Mutating a nanobody against a secretin/TonB short N-terminal domain protein

The target is the secretin/TonB short N-terminal domain-containing protein from Pseudoalteromonas sp. BSi20652.

Target sequence: MYFFIGVSCLTTLPIAAKNINTFIYIPAGSLSDSLREVANAYAVSFSSNPSLINDKTTSILVGDHTLAQALDFLLRGSELTYEIQDNGFVIFQKK

Starting nanobody, numbered sequentially rather than by an antibody scheme: QVQLVESGGGLVQAGGSLRLSCAASGSTVSLYDVGWYRQAPGKQRELVAAIFKPGVKYYADSVKGRFTLSRDNAKNTVYLQMNSLKPEDTAVYYCNVRGRPQYWGQGTQVTVSS

Predicted structure:
Amino acid sequence: MYFFIGVSCLTTLPIAAKNINTFIYIPAGSLSDSLREVANAYAVSFSSNPSLINDKTTSILVGDHTLAQALDFLLRGSELTYEIQDNGFVIFQKK
Amino acid sequence: QVQLVESGGGLVQAGGSLRLSCAASGSTVSLYDVGWYRQAPGKQRELVAAIFKPGVKYYADSVKGRFTLSRDNAKNTVYLQMNSLKPEDTAVYYCNVRGRPQYWGQGTQVTVSS
């Protein structure tokens, strides 16, 4: 993130998706809904086999987080992990 | 081109009040998901308050009960009312509209003297 004196041209530099930091509010609920809300908050997409996520729930997540921090929180205690890509993330089962 | 402009900062004695404003120049950005951050010298920037669509509000524990968010959609402006100010509230306050890209204001200085 860079600042310029004298010209109010605030540029947003490309940041790797895993390092995007923003404020979020993800209500407690199904993991599927929570992952969709994360994708919306960070303006990315995600993919997963639905059978991996459809019976899991999450606690509320609120505050200032990176995408990686949000995913780490939502997947804690599960056998699931993620890989962050340029425009999204993939949920899959740990080996 | 979108710019966010913060205003309303200044010098105030402890116990006083200030109202910060965050307005978007250009009419193409709606202030639905807006966060207020602050950064004191030598400290990390921290989130103090946020308003989310459809109107959910978050406040950090350090400001709950003293700070109040509001939105005026007609003016495309978000306000942060800061009451019962303390010296530890001294910082540059920034508004942020989340997304890709994110938008930041230039910041407004708030100084609370004891």
């Amino acid at each position: 993130m860079y600042f310029f004196i004298g010209v109010s041209c605030l540029t947003t530099l490309p940041i790797a998706a895993k390092n995007i930091n923003t404020f979020i509010y993800i209500p407690a609920g199904s993991l599927s809904d929570s992952l969709r809300e994360v994708a919306n908050a960070y303006a990315v997409s995600f993919s997963s086999n639905p059978s991996l996520i459809n019976d899991k729930t999450t606690s509320i997540l609120v505050g200032d987080h990176t995408l990686a921090q949000a995913l780490d929180f939502l997947l804690r205690g599960s056998e699931l992990t993620y890989e962050i890509q340029d425009n999204g993330f993939v949920i899959f089962q740990k080996k | 081109q979108v710019q966010l402009v913060e205003s309303g900062g200044g010098l105030v004695q402890a116990g006083g009040s200030l109202r910060l404003s965050c307005a978007a120049s250009g009419s193409t950005v709606s202030l639905y998901d807006v966060g207020w951050y602050r950064q004191a010298p030598g400290k990390q920037r921290e989130l103090v308050a946020a308003i989310f669509k459809p109107g959910v509000k978050y406040y950090a524990d350090s400001v709950k009960g003293r700070f109040t968010l509001s939105r005026d959609n007609a003016k495309n402006t978000v306000y942060l009312q800061m009451n019962s100010l303390k010296p530890e509230d001294t910082a540059v306050y920034y508004c942020n509209v989340r997304g890709r890209p994110q938008y930041w204001g230039q910041g407004t200085q708030v100084t609370v003297s004891s």

All structures and outcomes here are computed predictions, and none has been confirmed by experiment.

The first design changes Asn96 to Phe in the binder's CDR3, and it is predicted to bind far worse than the starting nanobody, our initial baseline. Asn96 only grazes target Thr22 and Phe23, yet with Phe there the model finds no reliable way to dock the binder. A large ring may simply not fit where the small amide sits.

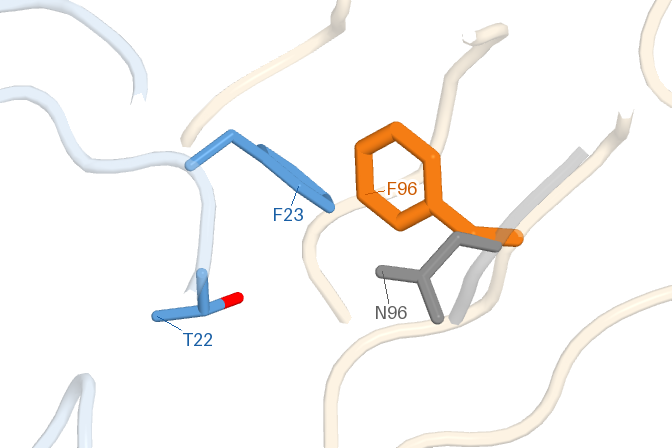
Asn96 to Phe beside target Thr22 and Phe23, with the old side chain in gray, the new one in orange and target residues in blue. Dashes in these pictures mark polar contacts in a single prediction; the text goes by what most predictions agree on, which may be fewer bonds.

Computationally, the binder carrying Gly35 to Asp in CDR1 and Arg100 to Thr in CDR3 compares very unfavorably with the baseline. Gly35 lies just within reach of target Phe23, while Arg100 rests against target Ile20 and Ala43. The variant cannot be placed with confidence. A carboxylate beside the aromatic ring or the loss of arginine's reach could each be responsible.

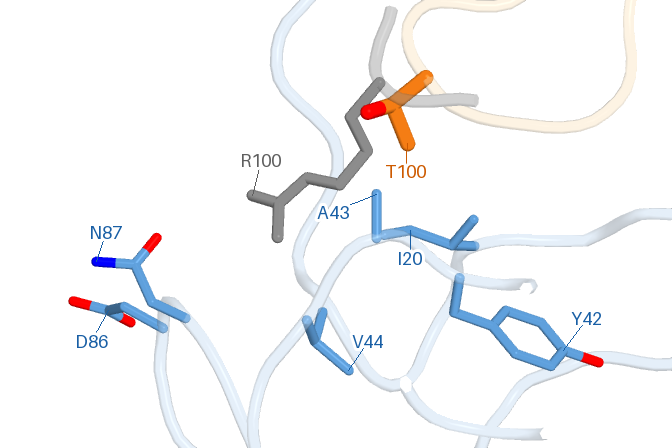
Arg100 to Thr, with target residues including Ile20, Ala43 and Asn87.

With Val34 to Asn in CDR1, predicted binding is far worse. Val34 hardly meets target Phe23, so direct contact does little to explain why the complex becomes uncertain. This position usually points into a nanobody's core, where a polar amide could unsettle the strand.

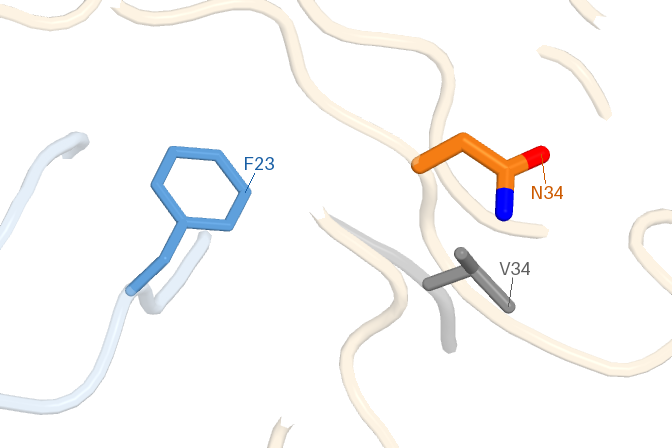
Val34 to Asn near target Phe23.

The next design pairs Phe52 to Met with Tyr58 to His, both in CDR2, and it is predicted to bind better. Met52 lies against target Phe23, Ile24 and Tyr25, just as Phe did, and His58 keeps the contact Tyr made with target Val62. Elsewhere, binder Tyr37 loses its hydrogen bond to the backbone of target Phe23. These contacts do not explain the gain, though flexible methionine may follow the target strand more closely than a rigid ring. Both mutations enter the baseline.

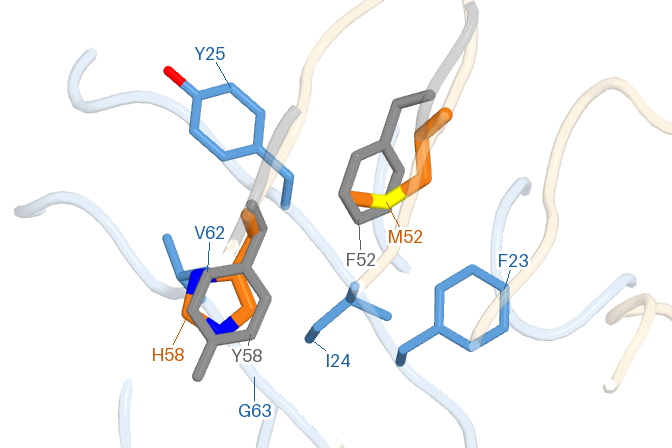
Phe52 to Met and Tyr58 to His, with target Phe23, Ile24, Tyr25 and Val62.

The binder carrying Asp33 to Val and Gly35 to Leu, both in CDR1, fares far worse than this baseline in the prediction. It docks differently: position 33 trades target Phe23 for Tyr25, and Leu35 finds no consistent partner where Gly brushed Phe23. Added hydrophobic bulk may crowd the ring's resting place, although I cannot assign the loss to either mutation alone.

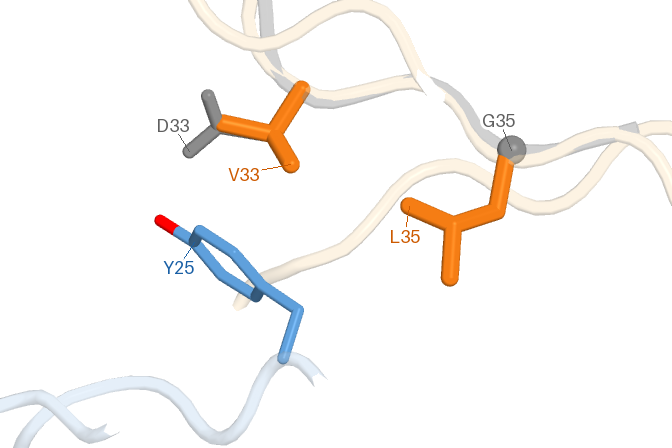
Asp33 to Val and Gly35 to Leu, with target Tyr25.

With Asn96 to Phe and Arg98 to Lys together in CDR3, modelled binding is far worse. In the baseline, Arg98 hydrogen bonds to the backbone of target Phe23 and leans on that residue and Ala41, while Asn96 only skims Phe23. No dependable complex emerges for the variant. Since Phe96 was already very damaging alone, this says little about lysine at 98.

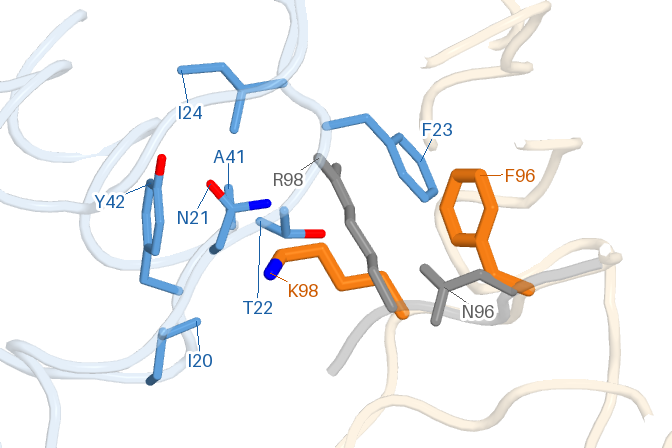
Asn96 to Phe and Arg98 to Lys, with target residues including Thr22, Phe23 and Ala41.

Reverting Met52 to Phe gives a design that is predicted to bind worse. Either side chain covers target Phe23, Ile24 and Tyr25, but with Phe, binder Arg100 loses a hydrogen bond that it makes in the baseline to the backbone of target Ala43. Because His58 stays, this isolates a benefit from Met52, perhaps through a subtle change in how the whole binder sits. The baseline keeps Met.

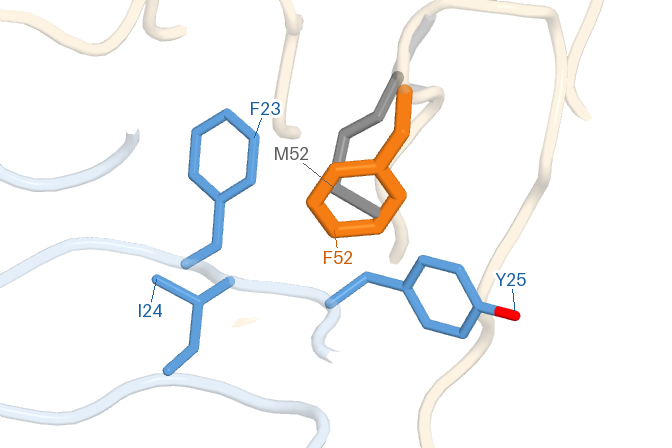
Met52 to Phe against target Phe23, Ile24 and Tyr25.

Computationally, the binder carrying Ala50 to Asn in CDR2 falls far below the baseline. The alanine methyl sits against target Phe23. Asn instead hydrogen bonds to that residue's backbone, and the binder adopts a different pose. I suspect the larger, polar side chain spoils a close nonpolar fit, and the new hydrogen bond does not make up for it.

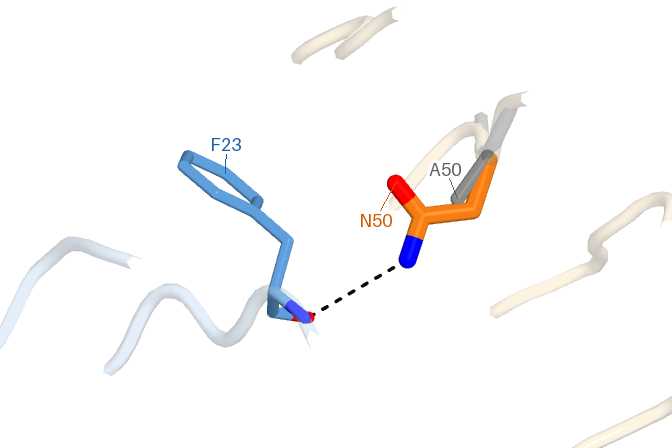
Ala50 to Asn beside target Phe23.

With Val56 to Arg in CDR2, predicted binding is better. Val reaches only target Tyr25. Arg keeps that contact, extends to Pro27, hydrogen bonds to the Tyr25 backbone and forms a salt bridge with Glu37 on a target helix. This spot seems to suit both parts of arginine, offering rings for its aliphatic stem and polar partners for its guanidinium. Arg56 joins Met52 and His58 in the baseline.

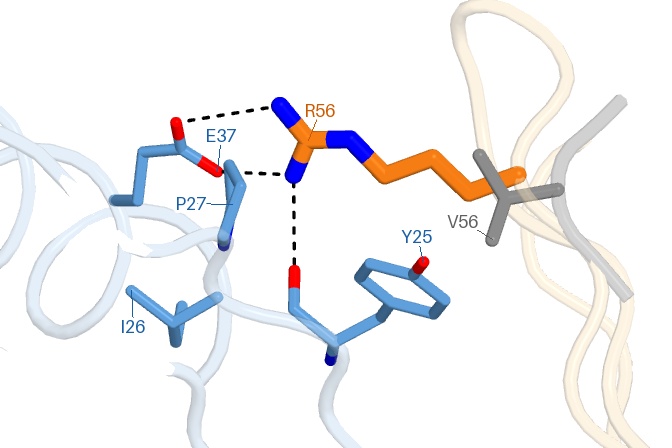
Val56 to Arg, with target Tyr25, Ile26, Pro27 and Glu37.

The design combining Arg56 to Phe and Lys57 to Val in CDR2 is expected to bind far worse. The model cannot settle on a pose for it. Phe could in principle lie against target Tyr25, but its side chain can supply neither the backbone hydrogen bond nor the salt bridge to Glu37. Lys57 has only a glancing contact with Tyr25, though its replacement may contribute too.

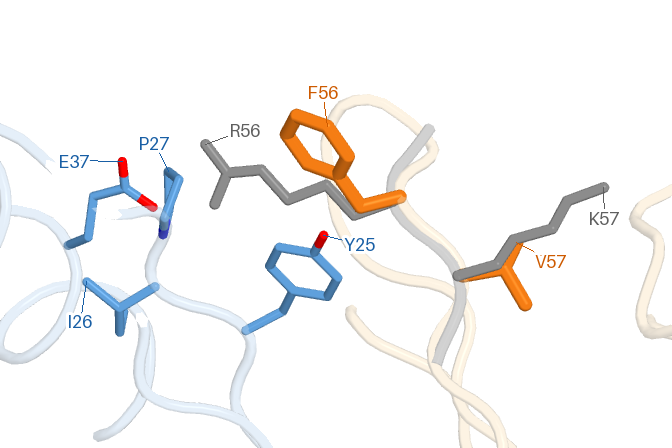
Arg56 to Phe and Lys57 to Val, with target Tyr25, Pro27 and Glu37.

In the prediction, the binder carrying Arg56 to Lys compares very poorly with the baseline. Its placement becomes uncertain even though the positive charge remains. Lysine is shorter and lacks the flat guanidinium, so it may be unable to engage target Glu37 and the Tyr25 backbone at once. That cannot be the whole story, since the earlier Val56 design docks without either interaction.

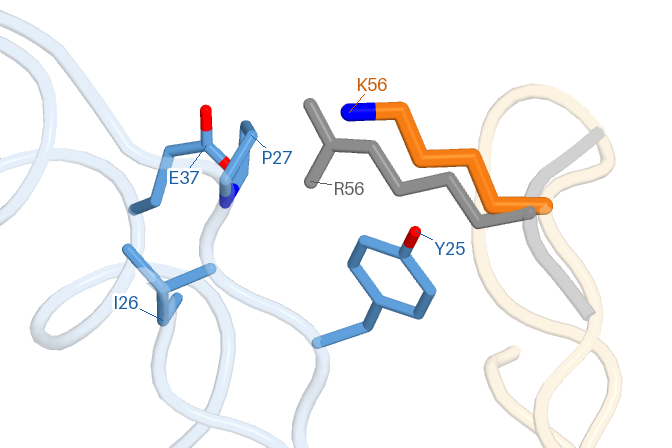
Arg56 to Lys, with target Tyr25, Pro27 and Glu37.

With Asp33 to Glu in CDR1 and Arg100 to Val in CDR3, computed binding is far worse. Baseline Asp33 lies against target Phe23, and Arg100 rests on target Ala43 while hydrogen bonding to its backbone and to Asn87. The variant yields no trustworthy complex. A valine side chain cannot make those bonds, but the longer acid at 33 could equally be at fault.

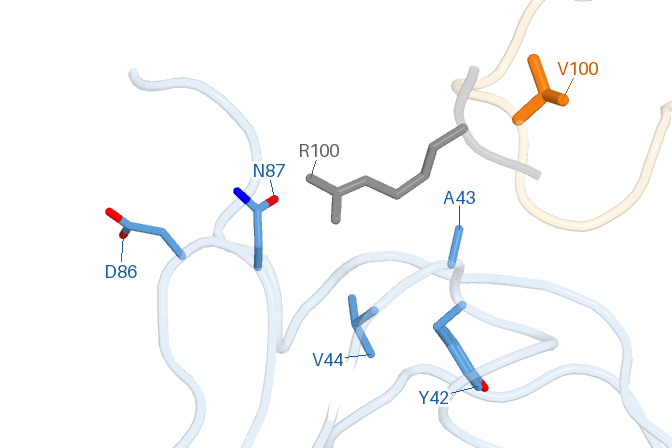
Arg100 to Val, with target residues including Ala43 and Asn87.

Changing Arg56 to Val and Arg100 to Gly gives a design predicted to bind far worse. This removes the side chain that bonds to target Tyr25 and Glu37 along with the one that bonds to Ala43 and Asn87, and no convincing pose remains. Undoing the gain at 56 presumably costs something, and glycine may also loosen CDR3.

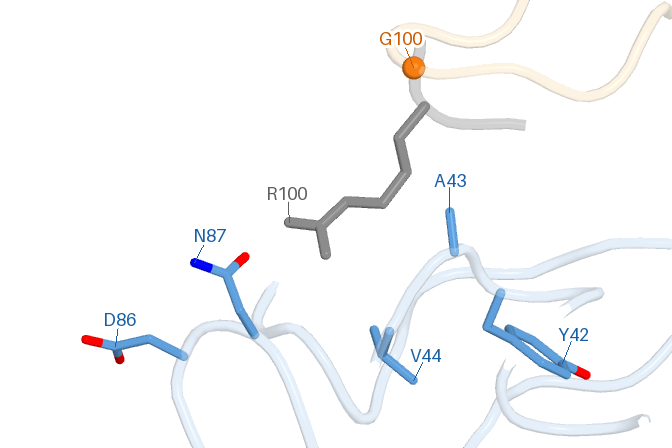
Arg100 to Gly, with target residues including Ala43 and Asn87.

Computationally, the binder carrying Val34 to Ile in CDR1 does far worse than the baseline. A single added carbon, at a residue that scarcely reaches target Phe23, leaves the docking unresolved. The contacts offer no explanation. With both polar Asn and nonpolar Ile faring badly, I infer that valine's exact shape helps support the binding face.

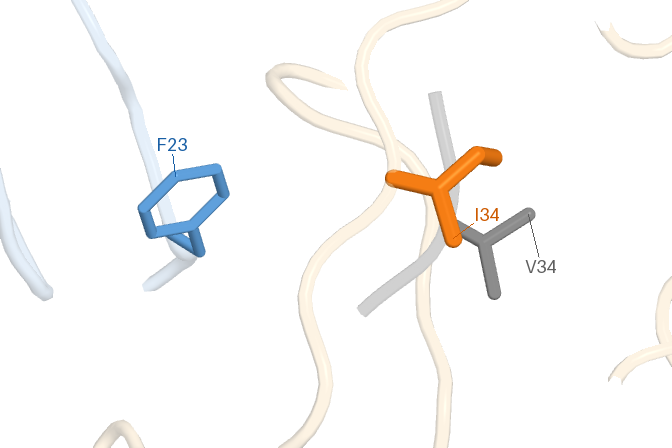
Val34 to Ile near target Phe23.

With Met52 to Phe and Lys57 to Leu in CDR2, predicted binding is far worse. Phe52 still covers target Phe23 through Tyr25, while Leu57 does not maintain lysine's faint contact with Tyr25. More tellingly, the unchanged binder Arg56 loses both its hydrogen bond to the Tyr25 backbone and its salt bridge to Glu37. Its neighbors may help aim it, although their separate shares are unknown.

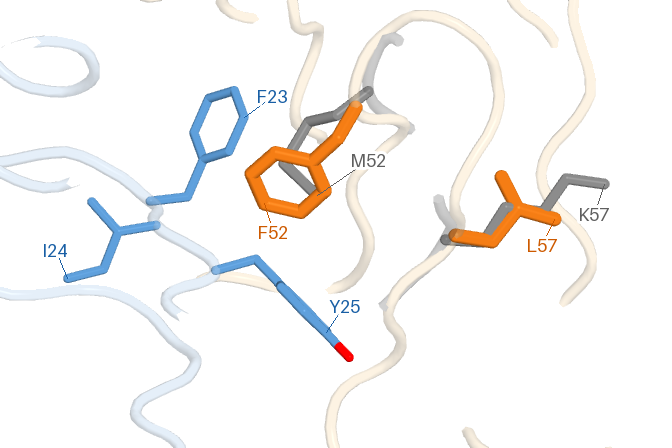
Met52 to Phe and Lys57 to Leu, with target Phe23, Ile24 and Tyr25.

The Arg100 to Trp design, altered only in CDR3, is expected to bind far worse. It has no well-defined position on the target. This tests position 100 on its own, and suggests that a bulky, rigid indole cannot stand in for a flexible, charged side chain that reaches both the target Ala43 backbone and Asn87.

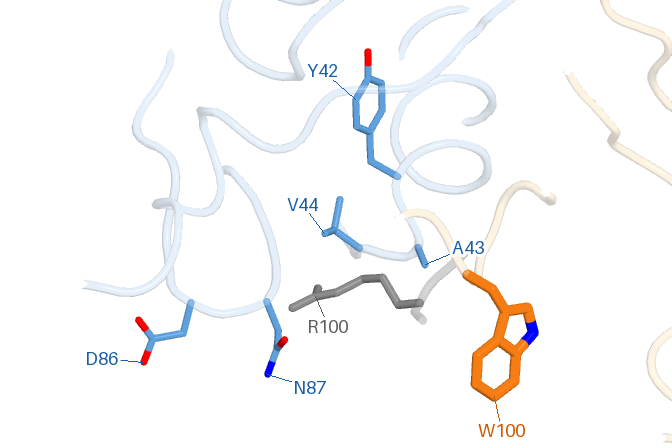
Arg100 to Trp, with target residues including Ala43 and Asn87.

The binder carrying Asn96 to Glu in CDR3 compares very unfavorably with the baseline in the model. Asn96 makes only marginal contact with target Phe23, but the Glu variant cannot be docked reliably. Glu and the earlier Phe are both larger than Asn, so limited room could explain both results, with a partly buried charge perhaps adding to the cost here.

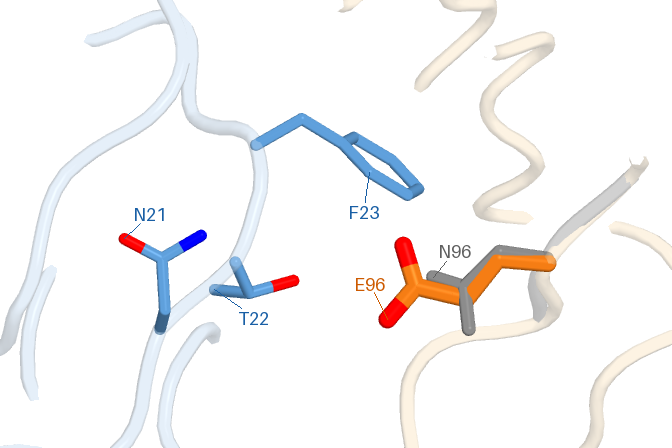
Asn96 to Glu, with target Asn21, Thr22 and Phe23.

With Asp33 to Glu alone in CDR1, predicted binding is far worse. Asp sits against target Phe23, whereas Glu gives no credible complex. The charge is the same, which points to length or geometry. This mutation is damaging enough by itself that its earlier pairing with Arg100 to Val tells us little about that valine.

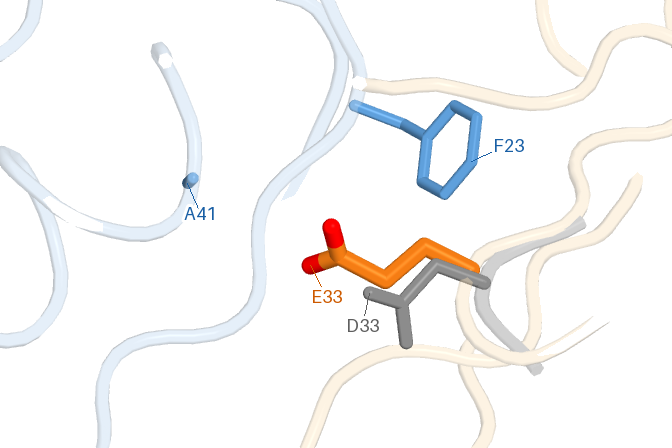
Asp33 to Glu, with target Phe23 and Ala41.

The best design overall carries Phe52 to Met, Val56 to Arg and Tyr58 to His. It is predicted to bind far better than the starting nanobody, and its interface is modelled with confidence.

Final sequence: QVQLVESGGGLVQAGGSLRLSCAASGSTVSLYDVGWYRQAPGKQRELVAAIMKPGRKHYADSVKGRFTLSRDNAKNTVYLQMNSLKPEDTAVYYCNVRGRPQYWGQGTQVTVSS

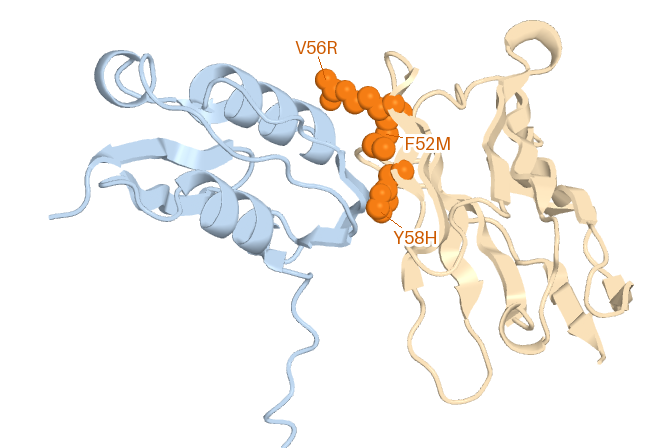
The whole final complex, with the target in pale blue, the binder in pale orange and the changed side chains Met52, Arg56 and His58 as orange spheres.

What the predictions favor against this target is a close fit around its Phe23 and the strand that carries it. Binder Asp33, Tyr37, Leu47, Ala50, Met52 and Arg98 all meet that residue, and Arg98 and Gln102 hydrogen bond to the strand's backbone at Phe23 and Asn21. The preferred side chains are a short acid at 33, a small nonpolar one at 50 and flexible Met over Phe at 52. Alongside, framework Tyr37 hydrogen bonds to target Asp64, Leu47 covers target Gly63 and Asp64, and His58 meets target Val62. Positions 37, 47 and 102 are never mutated, and 58 and 98 never alone, so their roles rest on modelled contacts.

Beyond that center, the predictions favor two arginines: binder Arg56 for target Glu37 and the Tyr25 backbone, and binder Arg100 for target Asn87 and the Ala43 backbone. Charge alone does not substitute at 56, nor bulk at 100. They also favor leaving the binder's Val34 and Asn96 untouched despite their slight contact, and probably Gly35 and Lys57, which are changed only in pairs. The main things to avoid are extra bulk around target Phe23 and the assumption that a conservative mutation is safe, since Asp33 to Glu, Val34 to Ile and Arg56 to Lys each carry a large predicted cost.